The starting design is a 94-residue minibinder that lies along the edge of a sheet in its target, the phosphatidylglycerol/phosphatidylinositol transfer protein from Rhizophagus. All structures and binding effects described here are computational inferences, not experimental observations.

Target sequence: MPYRISNIITVSIQPDPPLANQPAIFTISGTLKTGVITTGSKLVIFVLDNNGNTLGEALTDDICSFPGMTCPANYFSLIRKVQILNLPATYSFVVQILDASGKTLGCSLGTVTGTN

Starting binder: MKELRVTFLIIGKDGTKPAYIKKISENELYNEIKKYIKKIPVGGELLIDAVLLNPKDGKEKREKVAVMKDEEATEEEVEEIVEEVYEILKEVLN

A model of the two together, with the target as the first chain:
Amino acid sequence: MPYRISNIITVSIQPDPPLANQPAIFTISGTLKTGVITTGSKLVIFVLDNNGNTLGEALTDDICSFPGMTCPANYFSLIRKVQILNLPATYSFVVQILDASGKTLGCSLGTVTGTN
Amino acid sequence: MKELRVTFLIIGKDGTKPAYIKKISENELYNEIKKYIKKIPVGGELLIDAVLLNPKDGKEKREKVAVMKDEEATEEEVEEIVEEVYEILKEVLN
């Protein structure tokens, strides 16, 4: 089978929605049903506008260096501060966990539309 | 009338493709999934975020799925993954 369903990870953002030009705290958690977080695994976070263009720079971190991470692991609970400089009415967050070769271990896509 | 919005994002070896945020009807969901599954490059991934908004009370239902493509697929294999993804995402309509 040439296709695989990826793990969907849990992402909580505070404040929700984020405020422009202020940091937002991403809490990223889950348990991988397949695959393992090992040395060289990365956490990637980026934000997209309504046209799919990246807002600011994508963040890439060594996931095994996070406080509380002990690798190898299939369970994770991470906190990452993300600075968002511009925030259109419609935008999307993408969070990925990649193995050392760049293959996705888990991900989440969330789109926010409009303001309340 | 409830509104179904689905975001399709393709991530390939050469970077992220533009996201496609679409208002779609219930009867279009299967075909839209198939359309974007067929766009995944080998080594790439499709992320889907489906949101059903009830405008009367503002309540949302949300389902997410992500699909990786490791190698070229036959048409039969494409249909198999489309059906699997559809079964996951249609829960947003319940």

The binder's fourth strand pairs with the target's N-terminal strand, and its second helix covers target Y3 and I5. Nearby, its first and third strands rest on the surface around target L109. Each variant makes replacements in the parent, the best binder so far, and is compared with it.

## Position 66

Problem: What does A66R, in the binder's fourth strand, do?

Solution: It is expected to reduce affinity sharply. Arginine keeps alanine's backbone pairing with target S6 and adds packing and a hydrogen bond there. However, binder E45 loses its hold on target S6 and T104, so the long side chain may be displacing a neighbor.

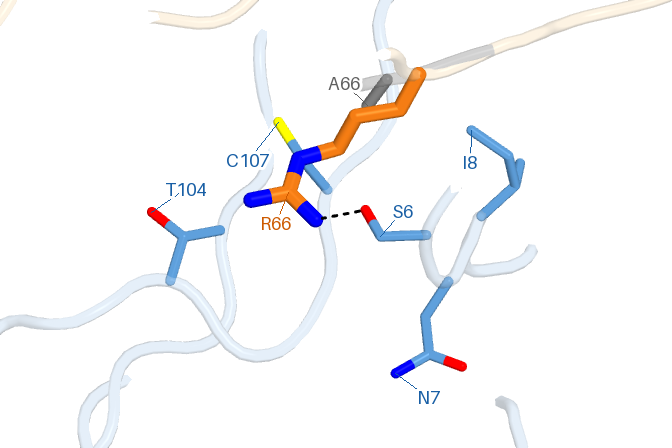
A66R near target S6 and T104, with the old side chain gray, the new one orange and target residues blue. Each close-up shows one of several predicted models, with close polar atoms joined by dashes; some don't hold up in repeat predictions, and the text doesn't count them.

## Positions 73 and 80

Problem: How does the binder fare with A73V in a loop and E80R in the second helix?

Solution: The pair is expected to reduce affinity. Valine covers target P2 and Y3 as alanine did, but binder V78 loses contact with Y3, perhaps through crowding. E80 only grazed target M1, and arginine finds no lasting partner. Either replacement could be responsible.

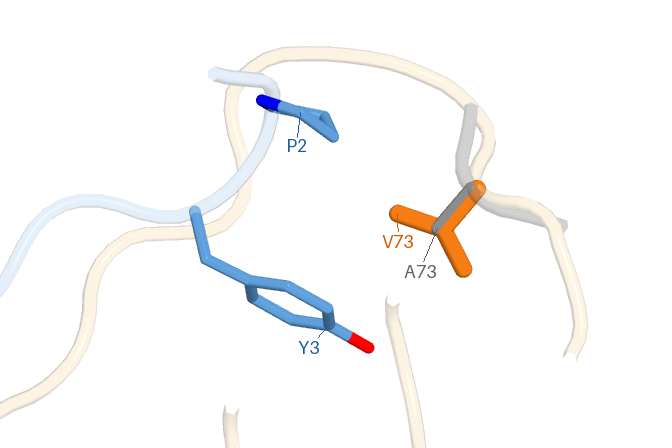
A73V beside target P2 and Y3.

## Positions 45 and 47

Problem: What happens with E45Q and L47Y, both in the third strand?

Solution: A large reduction in affinity is expected. Glutamine gives up glutamate's hydrogen bonds to target S6 and T104. Tyrosine still touches target C107 but trades L109 for I8. Both polar anchoring and hydrophobic packing change, and their effects cannot be separated.

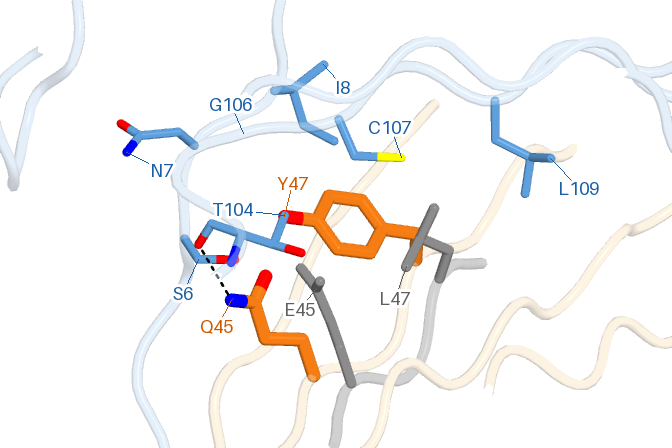
E45Q and L47Y with target S6, I8, T104, C107 and L109.

## Position 64

Problem: How does K64W change things in the fourth strand?

Solution: It is expected to reduce affinity greatly. Lysine packs against target I8 and hydrogen-bonds to S108 and the backbone of L109. Tryptophan touches target I8, C107 and S108 but makes neither bond, suggesting that bulk cannot substitute for a well-placed amino group.

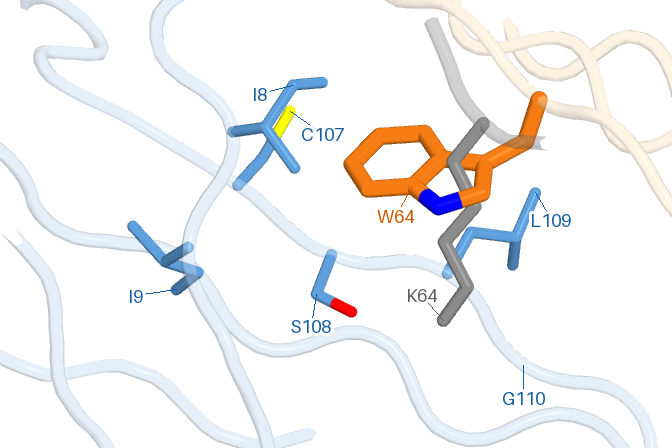
K64W near target I8, C107, S108 and L109.

## Positions 47 and 70

Problem: What follows from L47I together with the loop replacement D70G?

Solution: Affinity is expected to fall steeply. Isoleucine keeps target C107 but loses L109, while glycine loses aspartate's backbone pairing with target P2 and salt bridge to R4. The whole binder shifts, pulling its T7 off target T111 and its L9 off L48 and L109. Branching at 47, flexibility at 70 or both may unsettle the fit.

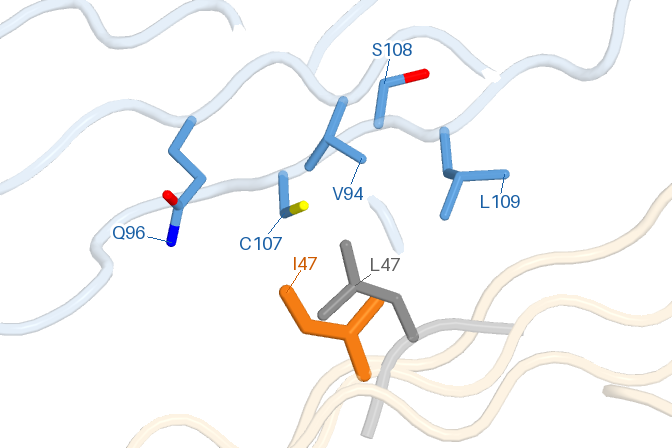
L47I near target C107 and L109.

## Position 49

Problem: What is the effect of D49L in the third strand?

Solution: This replacement is expected to reduce affinity. Aspartate touches target L109 and hydrogen-bonds to the backbone of T111. Leucine spreads across target L109, G110 and T111 but cannot form that bond, probably leaving a backbone group covered without a partner.

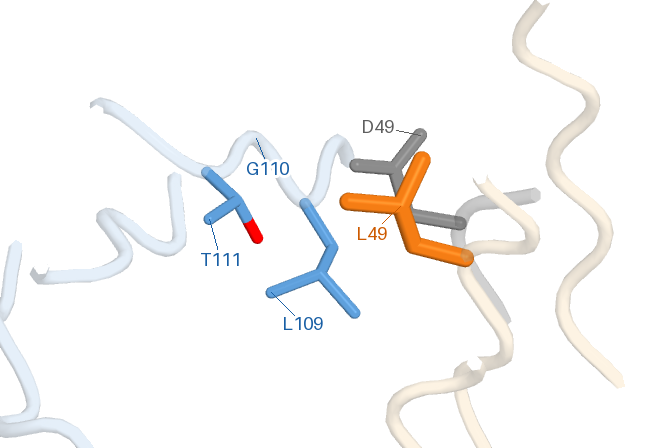
D49L beside target L109, G110 and T111.

## Position 69

Problem: What does K69M do in the fourth strand?

Solution: Little change in affinity is expected. Lysine and methionine both lie against target Y3, suggesting that a long chain serves here with or without a positive tip.

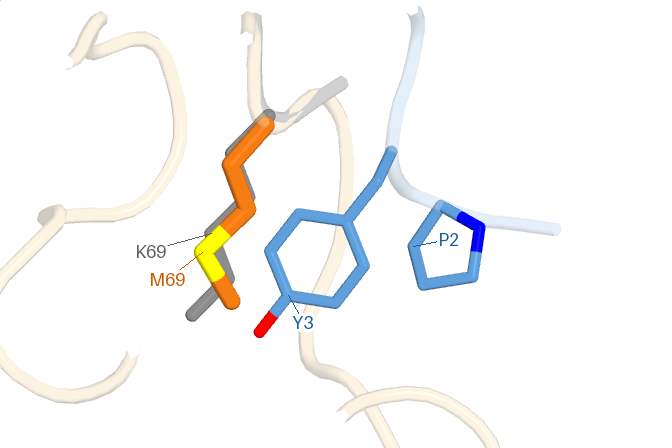
K69M beside target P2 and Y3.

## Position 9

Problem: How does the binder respond to L9A in its first strand?

Solution: Reduced affinity is expected. Leucine spans target L48 and L109, whereas alanine reaches only L109. The shorter side chain probably leaves this hydrophobic patch underfilled.

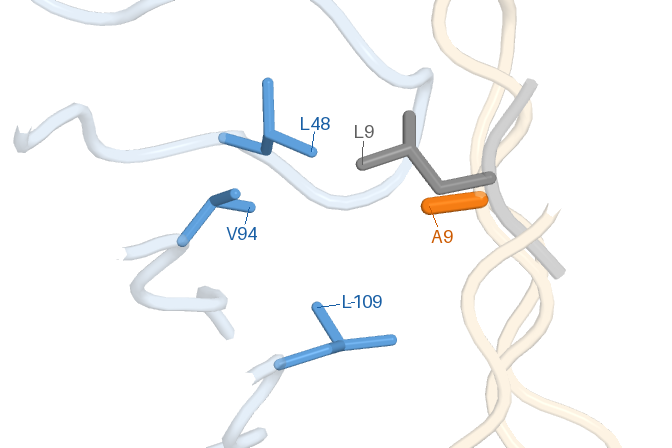
L9A facing target L48, V94 and L109.

## Position 19

Problem: What comes of A19I in the second strand?

Solution: It is expected to enhance affinity, and this variant becomes the parent. Alanine only brushed the target loop from N50 to G52, but isoleucine rests against N50 and N51. Binder K17 also settles onto target F46 and L48, and binder R5 hydrogen-bonds to T113. Filling a gap seems to help even though the loop is polar.

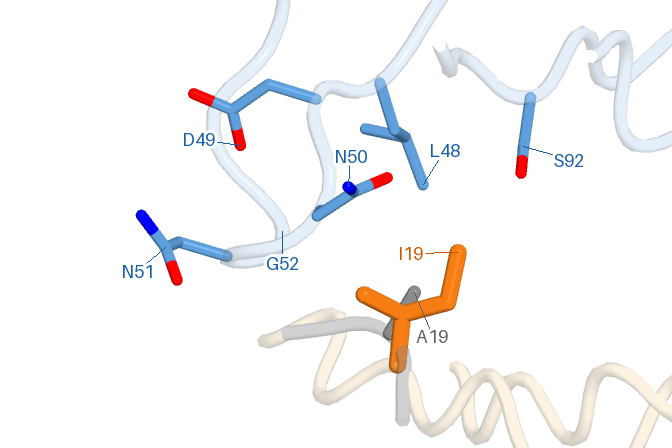
A19I beside target N50, N51 and G52.

## Position 71

Problem: What does the loop charge reversal E71R do?

Solution: Predicted affinity stays about level. Both side chains touch target P2, and proline offers no charge for either to pair with.

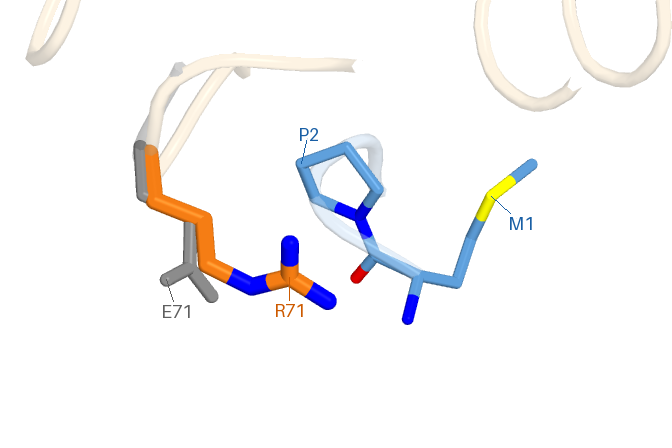
E71R near target M1 and P2.

## Position 70

Problem: How does D70E, in the same loop, compare?

Solution: It is expected to leave affinity much the same. Glutamate preserves the backbone pairing with target P2 and the salt bridge to R4, and also reaches K103. Competition from water may explain why the extra bridge adds little.

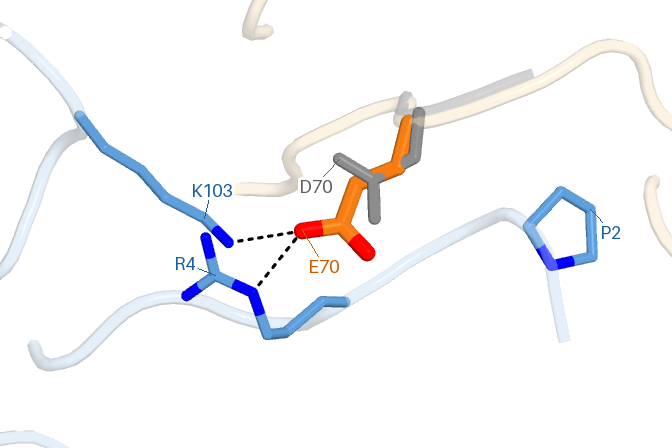
D70E with target P2, R4 and K103.

## Position 81

Problem: What happens with I81T in the second helix?

Solution: No clear shift in affinity is expected. Isoleucine touches target Y3 and I5, while the smaller threonine keeps only Y3. The contact with I5 appears dispensable, perhaps because binder E84 also covers it.

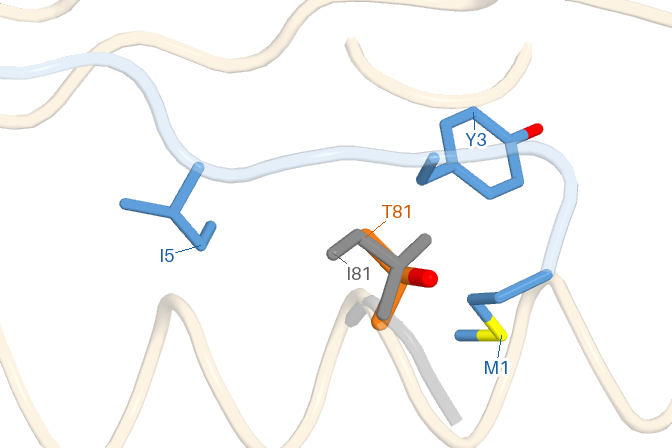
I81T near target M1, Y3 and I5.

## Positions 47 and 66

Problem: What do L47A and A66H do together on neighboring strands?

Solution: Affinity is expected to hold steady. Alanine retains target L109 but releases C107. Histidine keeps the backbone pairing, adds a hydrogen bond to target S6 and packs against S6, T104 and C107, possibly using space leucine vacated. Binder K64 leaves target I8, and E45 loses its bond to S6. Unlike in the A66R variant, E45 keeps target T104, which may be the more important partner.

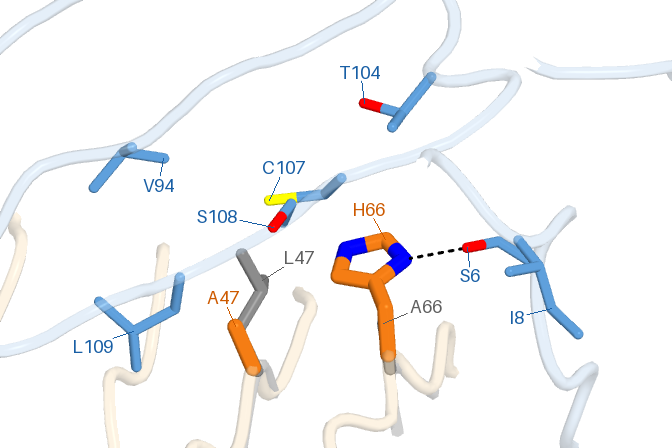
L47A and A66H with target S6, T104, C107 and L109.

## Position 73

Problem: What is the effect of A73S in the loop before the second helix?

Solution: Predicted affinity hardly moves. Serine keeps alanine's contacts with target P2 and Y3 and adds a hydrogen bond to Y3. A small polar group evidently fits, though the bond may merely replace one with water.

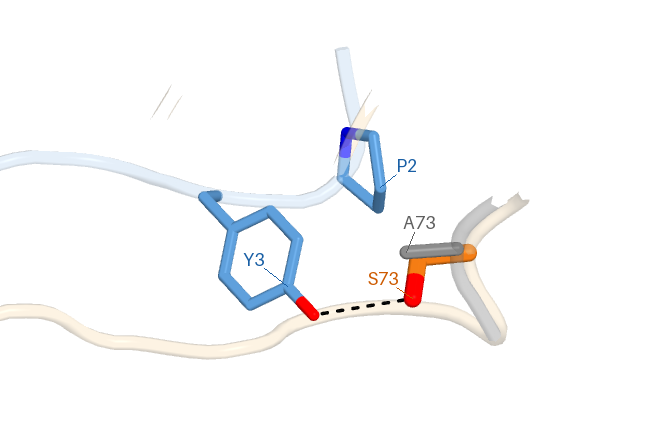
A73S beside target P2 and Y3.

## Positions 68 and 70

Problem: How does M68V in the fourth strand fare alongside D70E?

Solution: The pair is expected to leave affinity essentially unchanged. Valine loses methionine's contact with target T104 but still packs on R4 and pairs with its backbone. Glutamate maintains aspartate's links to target P2 and R4, so the strand pairing survives intact.

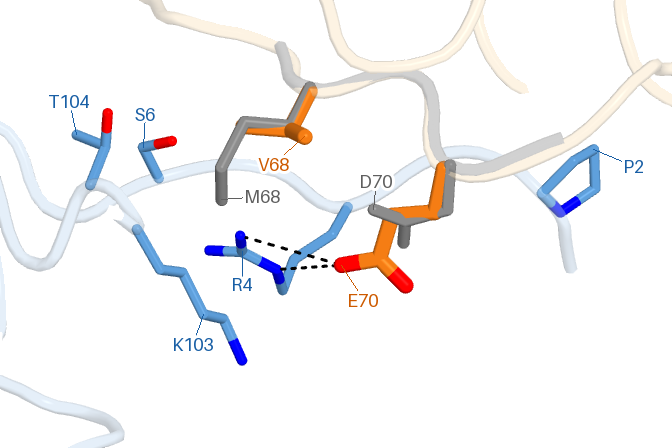
M68V and D70E near target P2, R4 and T104.

## Positions 68 and 77

Problem: What results from M68N with E77K in the second helix?

Solution: Similar affinity is expected. Asparagine keeps methionine's contacts with target R4, loses T104 and hydrogen-bonds to S6. Lysine touches target P2 as glutamate did. With methionine, valine and asparagine all tolerated, position 68 seems to contribute mainly through its backbone.

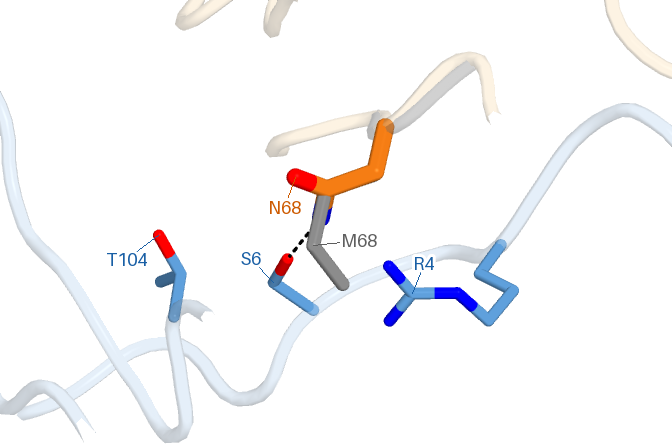
M68N near target R4, S6 and T104.

## Positions 67 and 70

Problem: What does V67T in the fourth strand do when combined with D70E?

Solution: Enhanced affinity is expected, and both replacements join A19I in the parent. Threonine exchanges valine's packing on target Y3 for a hydrogen bond to the backbone of R4, and glutamate bridges to target R4 and K103. Binder R62 gains a bond to the backbone of target T111, while binder R5 loses its bond to T113 and M68 its packing on R4. Since D70E alone made little difference, threonine probably contributes, but it was never tried alone.

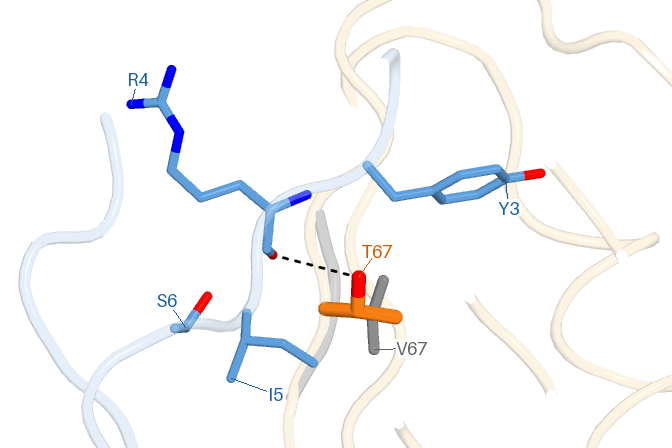
V67T beside target Y3, R4 and I5.

## Positions 9 and 69

Problem: How do L9F in the first strand and K69D in the fourth play out?

Solution: They are expected to reduce affinity substantially. Phenylalanine adds target F46 and V94 to leucine's contacts, but binder K17 loses target L48. Aspartate still touches target Y3. The ring may overfill its patch, or a short acid may suit Y3 less well than lysine or methionine; this variant cannot distinguish the two.

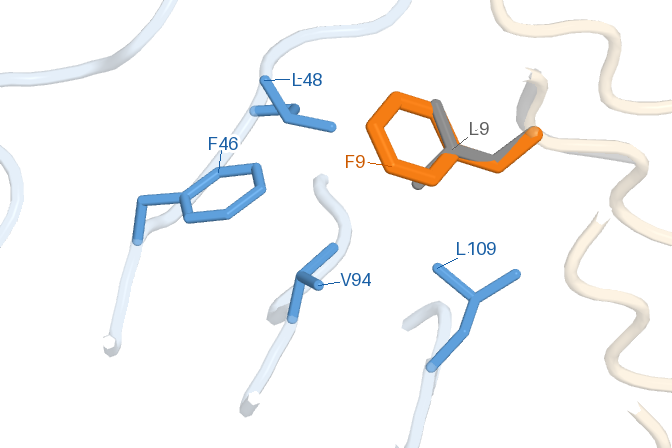
L9F facing target F46, L48, V94 and L109.

## Positions 72 and 84

Problem: What happens with E72D in a loop and E84R in the second helix?

Solution: Affinity is expected to stay about the same. Either acid at 72 only skims target P2, and arginine lies on target I5 as glutamate did. Binder T67 returns to target Y3, and both it and binder R62 lose their hydrogen bonds to the target backbone. Those bonds alone therefore do not explain the earlier gain.

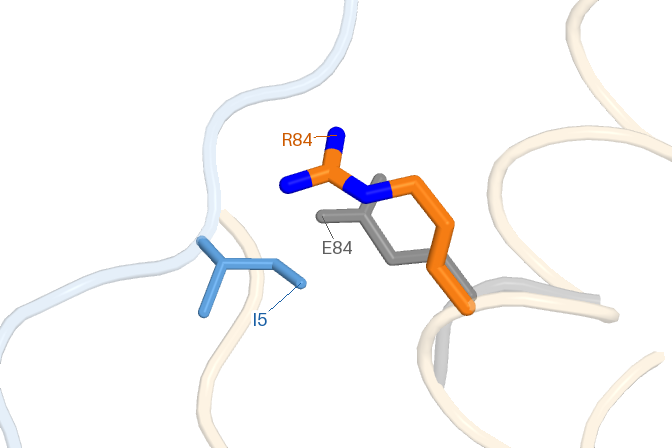
E84R beside target I5.

## What this target wants

The best design carries A19I, V67T and D70E. It has a confidently modelled interface and is expected to enhance affinity greatly over the start.

Final binder: MKELRVTFLIIGKDGTKPIYIKKISENELYNEIKKYIKKIPVGGELLIDAVLLNPKDGKEKREKVATMKEEEATEEEVEEIVEEVYEILKEVLN

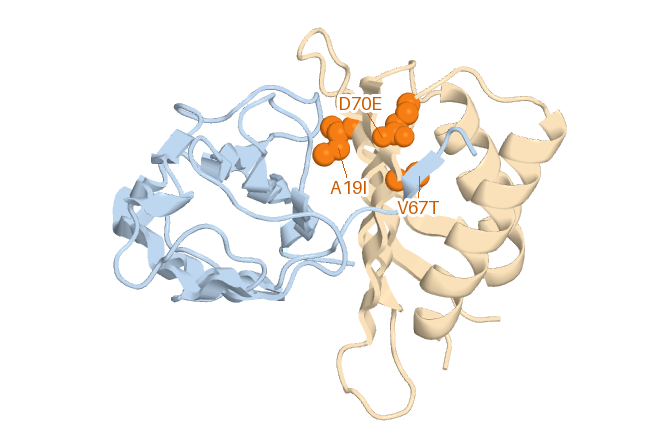
The final complex, with the target pale blue, the binder pale orange and side chains that differ from the start as orange spheres.

The predictions favor keeping the backbone pairing of binder positions 66, 68 and 70 with target S6, R4 and P2. Along that edge, they favor threonine at 67 together with glutamate at 70, facing target R4 and K103. They also favor retaining the binder's polar anchors: K64 for target S108 and the L109 backbone, D49 for the T111 backbone and, less certainly, E45 for T104.

For packing, the preferred binder residues are leucine at 9 over target L48 and L109, isoleucine at 19 against target N50 and N51, and a side chain at 47 that stays on target L109. Binder positions 71, 72, 77, 81 and 84, and the side chain at 68, appear more forgiving.

The predictions argue against arginine at 66, alanine at 9 and hydrophobic replacements at 49 or 64. They also disfavor the pairs A73V with E80R, E45Q with L47Y, L47I with D70G, and L9F with K69D. Added bulk looks most useful where it fills a gap and leaves the polar anchors in place.